# Nanobody substitutions at the surface of a WYL domain-containing protein

The target was a bacterial WYL domain-containing protein, or possibly a single domain of it.

Target sequence: MLELIIDAINKRKEIIFTYSGLNRTAQPAAVGVSTAGNIVLRCFQTKGAHVTAGHEWDLCRVDQISNLSITENVFDDDPPNYRKGDRGMQKIFAEL

Starting nanobody (VHH) sequence: QVQLQESGGGLVQPGGSLRLSCAASGFISSYSFMSWVRQAPGEGREWVSSILWFLGSTFYAKSVKGRFTIARDNVKNTLYLLMDSLKSDDTAVYYCAKSPLGSMFTFDSWGQGTQVTVSS

In silico complex, binder last:
Amino acid sequence: MLELIIDAINKRKEIIFTYSGLNRTAQPAAVGVSTAGNIVLRCFQTKGAHVTAGHEWDLCRVDQISNLSITENVFDDDPPNYRKGDRGMQKIFAEL
Amino acid sequence: QVQLQESGGGLVQPGGSLRLSCAASGFISSYSFMSWVRQAPGEGREWVSSILWFLGSTFYAKSVKGRFTIARDNVKNTLYLLMDSLKSDDTAVYYCAKSPLGSMFTFDSWGQGTQVTVSS
């Protein structure tokens, strides 16, 4: 799972996964270890009825992600307000 | 099930160095953290350092950063703690611990510990 997420970030491809009982489509932006010591994914959700404007960003625990797949959809622009050096992560394994 | 056995503790003077070893029997997942946790007499357990097993990313408590080095040997299935510039405050039983997948501060396996005593 972690290798797939790193690959998707490096190739700038959208991913699909299940998290908190919801199917997600998202642009993966960074994966690393949170300040709380969990492996986490920072992502910008692009589809779904649960996604509301201004609330697209999510921080997901990787151990709670299921059914992850990498789509063929490449994104050239960074997600809105993306910044390198995620302050919620004490170590970053991959980022845009 | 992983079994963990620490060694390498002892008596050392302040400013001295020690290397602790933790031999693991059994499989350690690539996304598990391996950690050193210490306990001084009459105190609770204190997290010291962790390493993400396959990727080798390292993490240190503020009290030991710059003085201690965590390392692992995947071939020997062994975790190490290289301790330099030891202080009396470092006196403790040092435990090797394994975490479940993706979590650094939760532990599901423990060794029996090795005593480190820093005394002038």

The site on the target comprised a helix bearing Leu2 and Glu3, strands bearing Val33, Gly37, Ile39, Gln90, Lys91 and Phe93, and the loop residue Ala36. The nanobody met this surface with all three of its binding loops, CDR1, CDR2 and CDR3. All structures and binding effects described here, however plausible, were predicted rather than measured.

Each design was made from the working design, meaning the best so far, and compared with it. Numbering is sequential along each chain and follows no antibody scheme. Residues belong to the nanobody unless assigned to the target.

1. The substitution S29F placed an aromatic ring in CDR1, where Ser29 had made no lasting contact with the target. The prediction was that binding went down. The model could not place the variant reliably on the target, so contacts offered no explanation. The starting sequence remained the working design.

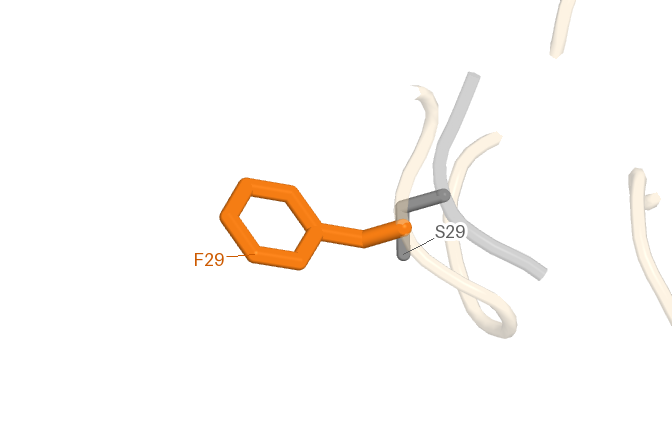
The S29F substitution, with the old side chain in gray and the new one in orange; target residues, blue in other close-ups, are too distant to be drawn. Only one of the repeated predictions is pictured each time, with dashes for its possible hydrogen bonds; the text counts only contacts that most of the models share.

2. Y31H altered a CDR1 tyrosine that lay against target Leu2 and hydrogen-bonded to target Glu3. The substitution was predicted to weaken binding and was set aside. No dependable complex emerged, but the smaller, more polar histidine may have covered the target leucine less well.

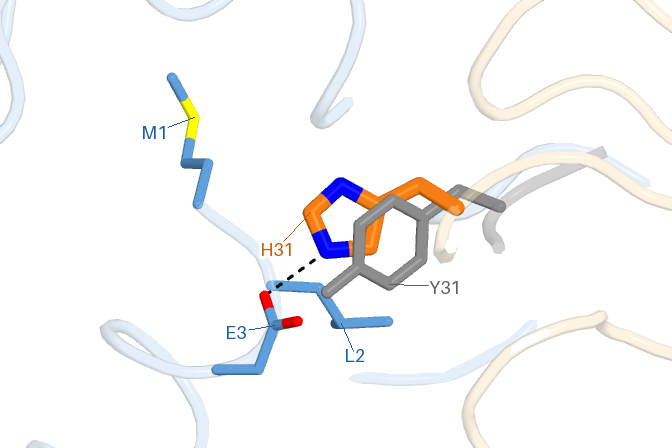
Y31H beside target Met1, Leu2 and Glu3.

3. L101Y, G102T and F105N were made together in CDR3. Leu101 had grazed target Asp63, Gly102 had formed a backbone-to-backbone hydrogen bond with target Ile39, and Phe105 had rested on target Ala36 and Gly37. The predicted outcome was a large loss of affinity, and none was kept. The binding geometry was uncertain. Crowding at position 102 or removal of the ring at 105 could have contributed, but the effects were inseparable.

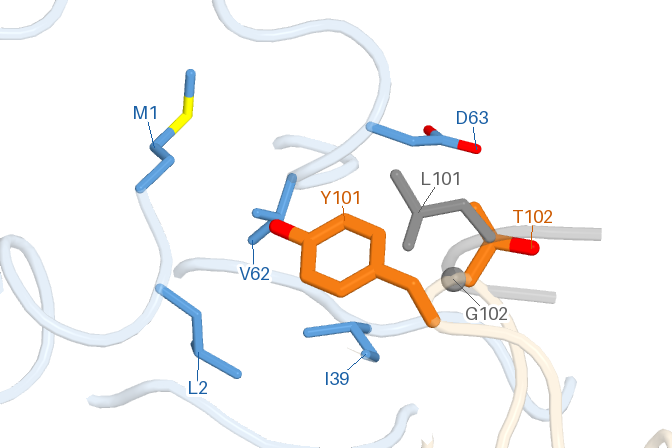
G102T and L101Y with target Leu2, Ile39, Val62 and Asp63.

4. This design combined F33W, S57V and F59L. Phe33 had contacted target Val33 and Ile39, Ser57 had brushed target Lys91 and Phe93, and Phe59 had lain across target Val33, Gln90 and Lys91. Computed binding fell sharply, and the design was dropped. No reliable arrangement was found, perhaps because both rings flanking target Val33 had been replaced at once.

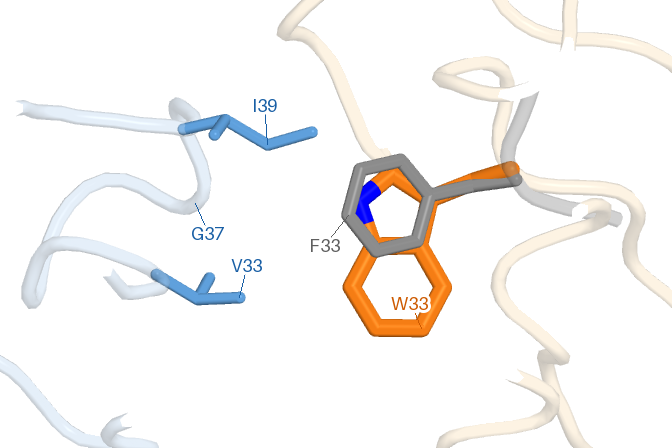
F33W near target Val33, Gly37 and Ile39.

5. L55G removed a CDR2 side chain that had leaned on target Phe93. It was predicted to weaken binding greatly, so leucine stayed. The variant had no well-defined position on the target. Glycine presumably gave up the hydrophobic contact and may also have loosened the loop.

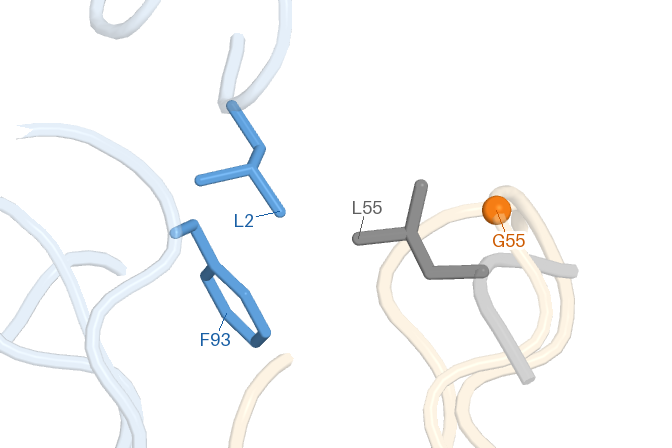
L55G with target Leu2 and Phe93.

6. Y31I put a branched aliphatic side chain in place of the tyrosine that touched target Leu2 and hydrogen-bonded to target Glu3. The predicted outcome was a gain of affinity. Ile31 gave up the hydrogen bond but packed against both Leu2 and Ile39 of the target, suggesting that nonpolar fit mattered more here than the polar link. This became the working design.

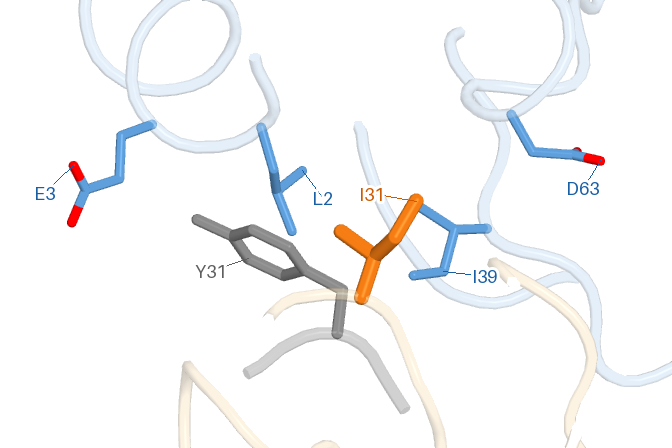
Y31I among target Leu2, Glu3, Ile39 and Asp63.

7. S57A, L101T and S103R changed three lightly engaged residues: Ser57 beside target Lys91 and Phe93, Leu101 beside target Asp63, and Ser103 beside target Gly37 and Asn38. The prediction was that binding went up, and all three were carried forward. Ala57 settled against target Phe93, and the backbone of Thr58 gained a hydrogen bond to target Lys91. Thr101 still only grazed target Asp63, Arg103 approached the similarly charged target Arg61, and Ile31 lost its contact with target Ile39. The CDR2 gains may have outweighed these costs, although no single substitution could be credited.

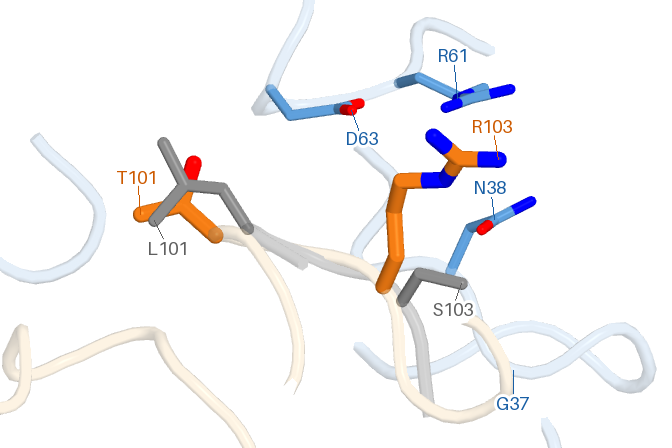
S103R and L101T with target Gly37, Asn38, Arg61 and Asp63.

8. F59H exchanged the ring that spanned target Val33, Gln90 and Lys91 for an imidazole. It weakened predicted binding severely and was not retained. The complex could not be modelled with confidence. Histidine was probably too small or too polar to cover the valine and the aliphatic parts of the other two side chains.

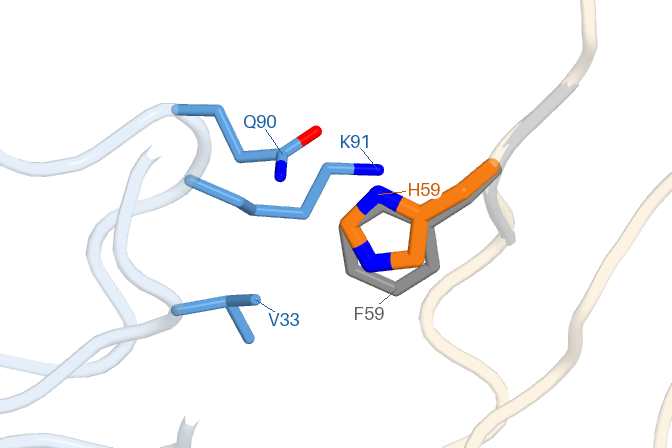
F59H, with the variant laid onto the earlier design's pose, beside target Val33, Gln90 and Lys91.

9. T58S, T101R and R103Y came together. The Thr58 backbone had bonded to target Lys91, Thr101 had brushed target Asp63, and Arg103 had sat near target Arg61. The predicted outcome was a loss of affinity, leaving the working design unchanged. Tyr103 lay on target Gly37 and Asn38, and Ile31 regained target Ile39, but Ser58 and Arg101 made only glancing contact with target Lys91 and Asp63, respectively. The added packing apparently failed to offset the loss of the hydrogen bond, of Arg103, or of both.

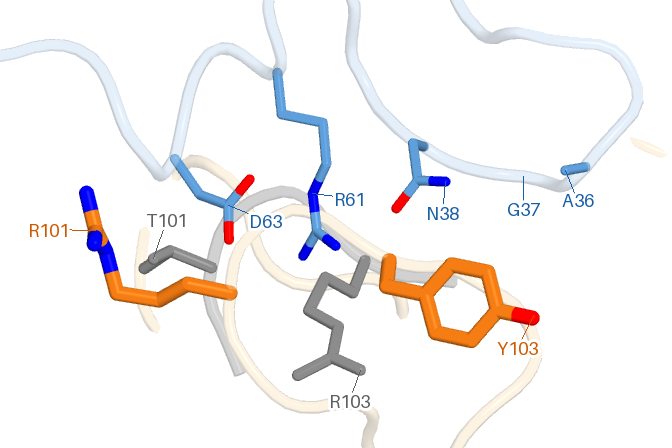
R103Y and T101R near target Gly37, Asn38, Arg61 and Asp63.

10. F59L, G102P and R103K replaced the ring on target Val33, Gln90 and Lys91, the glycine bonded to target Ile39, and the arginine near target Arg61. Computed binding dropped steeply, and the design was discarded. No trustworthy complex was obtained. Proline lacks an amide hydrogen and restricts the backbone, so it may have disrupted the pairing with the target strand, though its effect was not isolated.

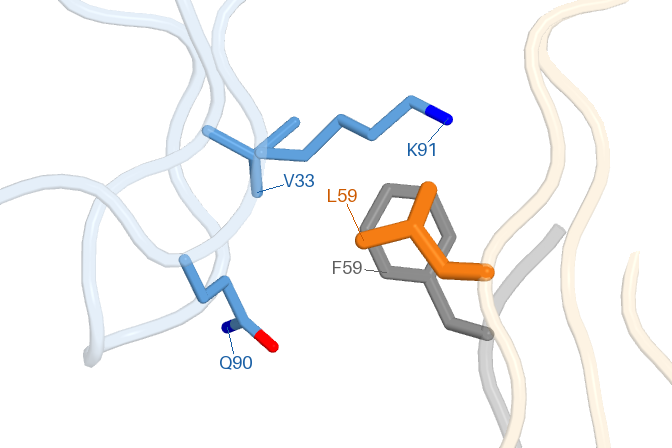
F59L with target Val33, Gln90 and Lys91.

11. W53P introduced proline into CDR2, where Trp53 had no consistent contact with the target. The substitution was predicted to strengthen binding and entered the working design. Pro53 made no stable contact either, but its neighbour Phe54 now packed against Leu2 and Ile6 of the target helix. The benefit was probably indirect: restricting the backbone, or removing the bulky indole, may have let the loop present Phe54 to the target.

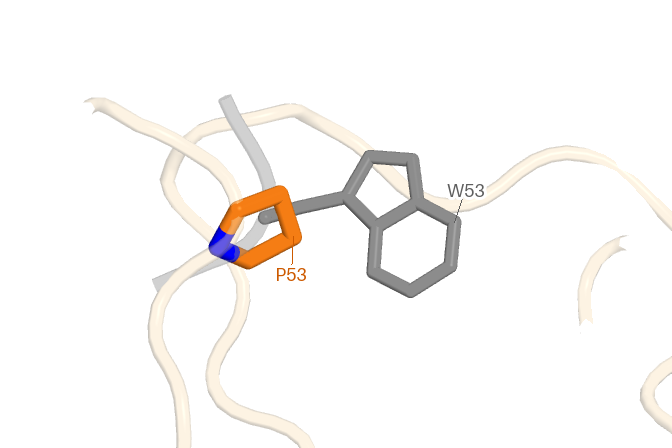
W53P, with no target residue near enough to be drawn.

12. F33S, L52Y and F105L altered one residue in each loop. Phe33 had touched target Val33 and Ile39, Leu52 target Ile39 and Phe93, and Phe105 target Ala36 and Gly37. The predicted outcome was a large loss of affinity, and the design was set aside. Its placement on the target was unresolved. Disturbing three nonpolar contacts was a likely cause, but their shares were unknown.

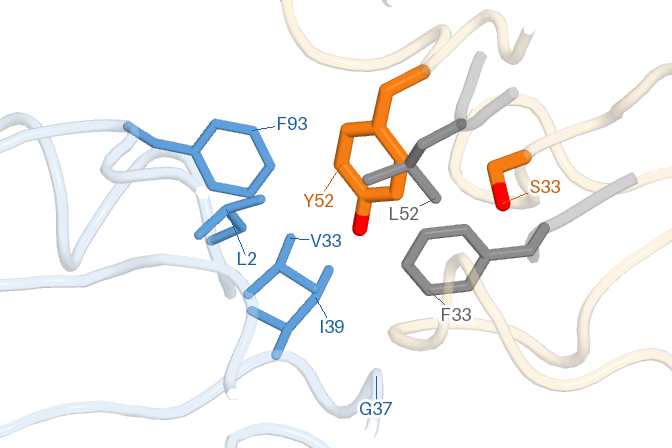
L52Y and F33S among target Val33, Ile39 and Phe93.

13. A57Y, T101Y and G102F added three aromatic rings. Ala57 had rested on target Phe93, Thr101 had skimmed target Asp63, and Gly102 had bonded to the backbone of target Ile39. Predicted binding was far down, and none was adopted. Tyr57 contacted target Lys91 and Phe93, Tyr101 stayed marginal, and Phe102 kept the backbone bond while touching target Ile39, Val62 and Asp63. However, Phe33, Leu52 and Phe59 lost their respective contacts with target Val33, Ile39 and Gln90. The extra bulk seemed to displace the established packing.

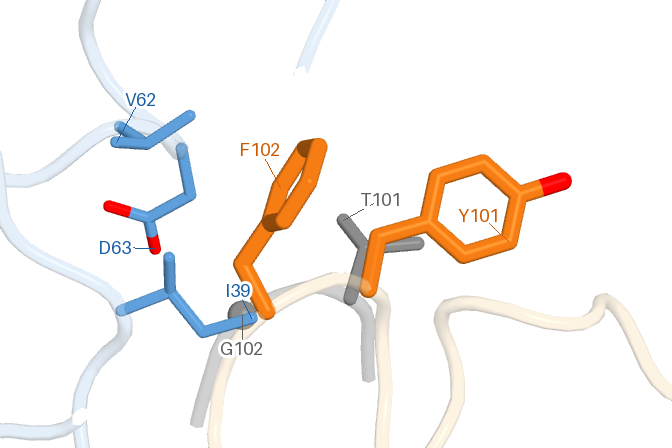
G102F and T101Y beside target Ile39, Val62 and Asp63.

14. G102D alone replaced the glycine paired with the backbone of target Ile39. It was predicted to weaken binding greatly, so glycine was retained. The model gave no convincing complex. Repulsion from target Asp63 was possible, but the poor results of designs with uncharged replacements also suggested a need for glycine's small size or flexibility.

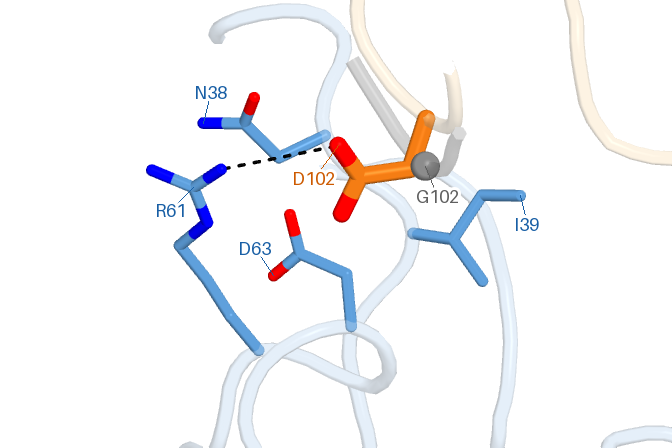
G102D with target Asn38, Ile39, Arg61 and Asp63.

15. R103F removed an arginine that, in the current working design, lay near target Arg61 and also formed a salt bridge with target Asp63. The predicted outcome was a large loss of affinity, and arginine stayed. Phe103 rested on target Gly37 and Asn38 but could form no ion pair. The salt bridge appeared to be worth more than this packing, despite the nearby positive charge.

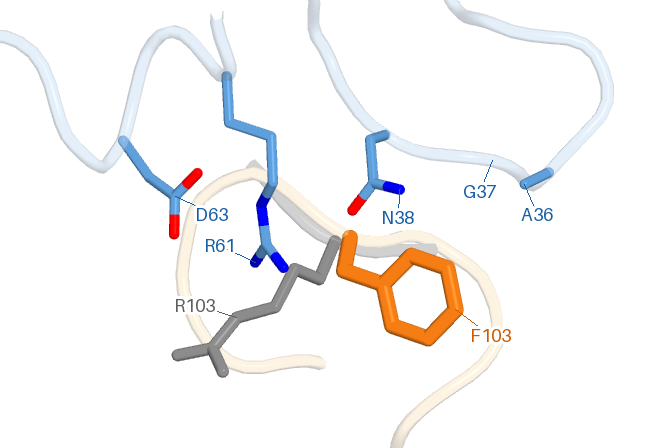
R103F near target Gly37, Asn38, Arg61 and Asp63.

16. A57W enlarged the alanine that touched target Phe93. Computed binding fell sharply, and the substitution was rejected. Trp57 kept that contact and Phe59 also reached target Phe93, but Phe33 parted from target Val33, and Phe54 from target Leu2 and Glu3. The large indole probably shifted the nanobody, giving up contacts elsewhere on the site.

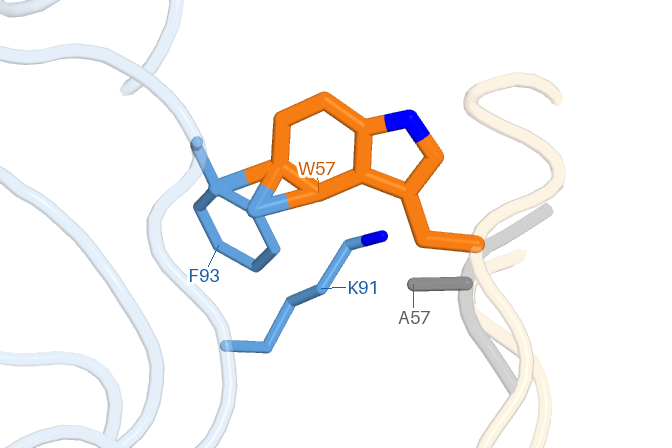
A57W beside target Lys91 and Phe93.

17. R103W replaced the arginine that paired with target Asp63 close to target Arg61. It weakened predicted binding greatly and was not kept. Trp103 packed against target Gly37 and Asn38 and hydrogen-bonded to the backbone of target Ala36, while Thr101 gained a hydrogen bond to target Asp63. Even these additions apparently did not make up for the salt bridge.

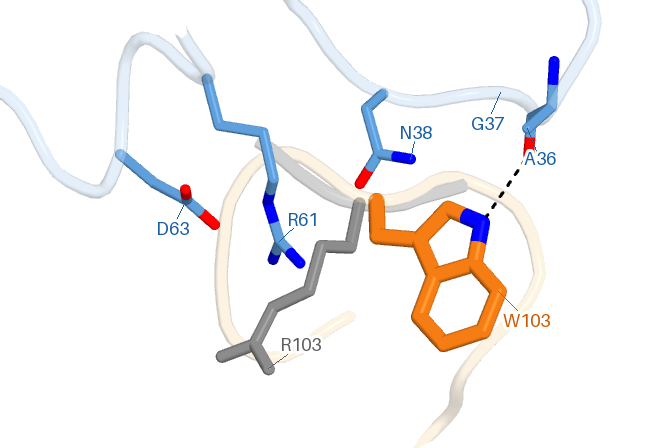
R103W with target Ala36, Gly37, Asn38, Arg61 and Asp63.

18. F33I, F54V and G102E were combined. Phe33 had covered target Val33 and Ile39, Phe54 had lain along target Leu2, Glu3 and Ile6, and Gly102 had bonded to target Ile39. The predicted outcome was a large loss of affinity, and the design was dropped. No clear binding mode emerged. Smaller hydrophobic side chains and an acid near target Asp63 were both plausible causes.

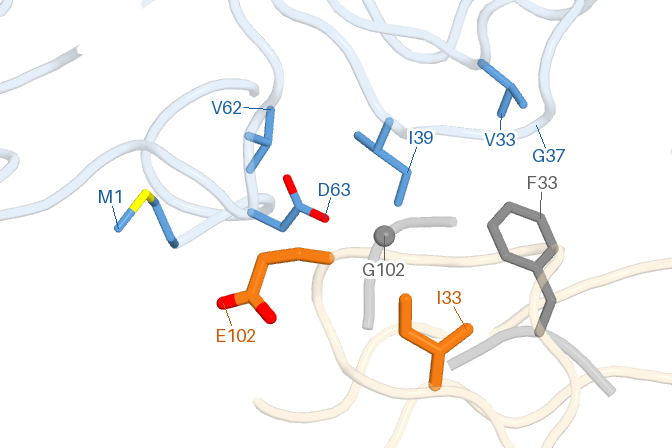
G102E and F33I among target Val33, Ile39, Val62 and Asp63.

19. I31D put a carboxylate where isoleucine had contacted target Leu2 and Ile39. Predicted binding went down steeply, so isoleucine remained. Asp31 still touched target Leu2 but no longer reached target Ile39. As with histidine earlier, a polar side chain seemed poorly suited to this hydrophobic patch.

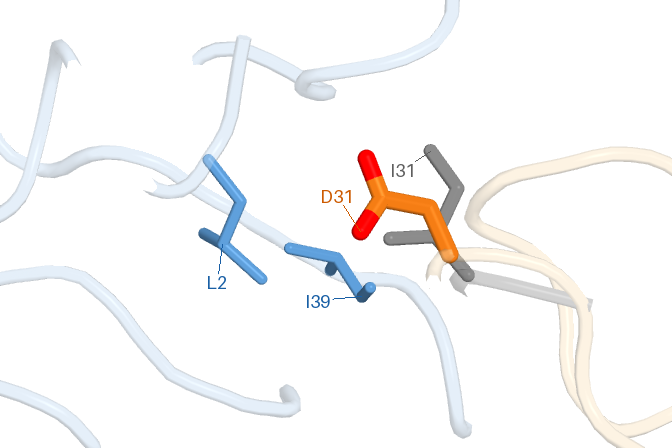
I31D beside target Leu2 and Ile39.

The best design overall was design 11, which carried Y31I, W53P, S57A, L101T and S103R. Its predicted binding was far better than that of the starting nanobody, and its interface was modelled with confidence.

Final sequence: QVQLQESGGGLVQPGGSLRLSCAASGFISSISFMSWVRQAPGEGREWVSSILPFLGATFYAKSVKGRFTIARDNVKNTLYLLMDSLKSDDTAVYYCAKSPTGRMFTFDSWGQGTQVTVSS

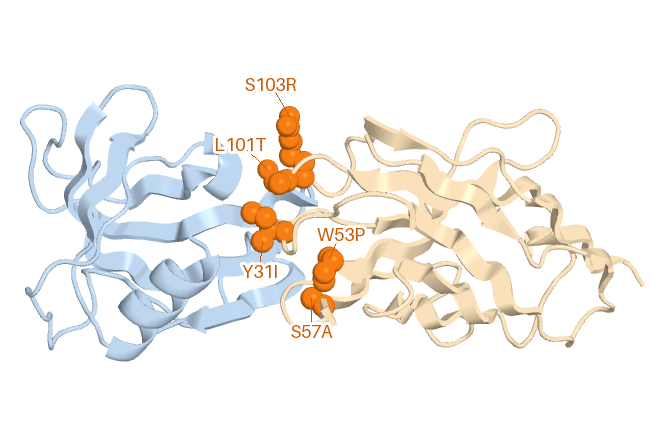
The whole final complex, with the target in pale blue, the nanobody in pale orange and the side chains that differ from the start as orange spheres.

Taken together, the predictions favored a closely fitted hydrophobic surface in CDR1 and CDR2. Aliphatic Ile31 met target Leu2 and Ile39, aromatic Phe33 and Phe59 flanked target Val33, and Leu52, Leu55 and the small Ala57 gathered around target Phe93. With proline at position 53, Phe54 covered the target helix. In CDR3, the predictions favored glycine at 102 and arginine at 103, within reach of target Asp63. Gly102 and Met104 paired with the backbone of target Ile39 and Gly37, respectively, while Phe105 covered target Ala36 and Gly37. The preferences at positions 33, 52, 54 and 105 were less certain because these changed only in combination, and Met104 was never varied.

The predictions disfavored histidine or aspartate at 31, glycine at 55, histidine at 59, a bulky ring at 57, aromatic replacements for Arg103, phenylalanine at 29, and every design that replaced Gly102. Larger side chains often made new contacts, but these did not improve predicted binding when they came at the expense of the existing hydrophobic fit or the salt bridge.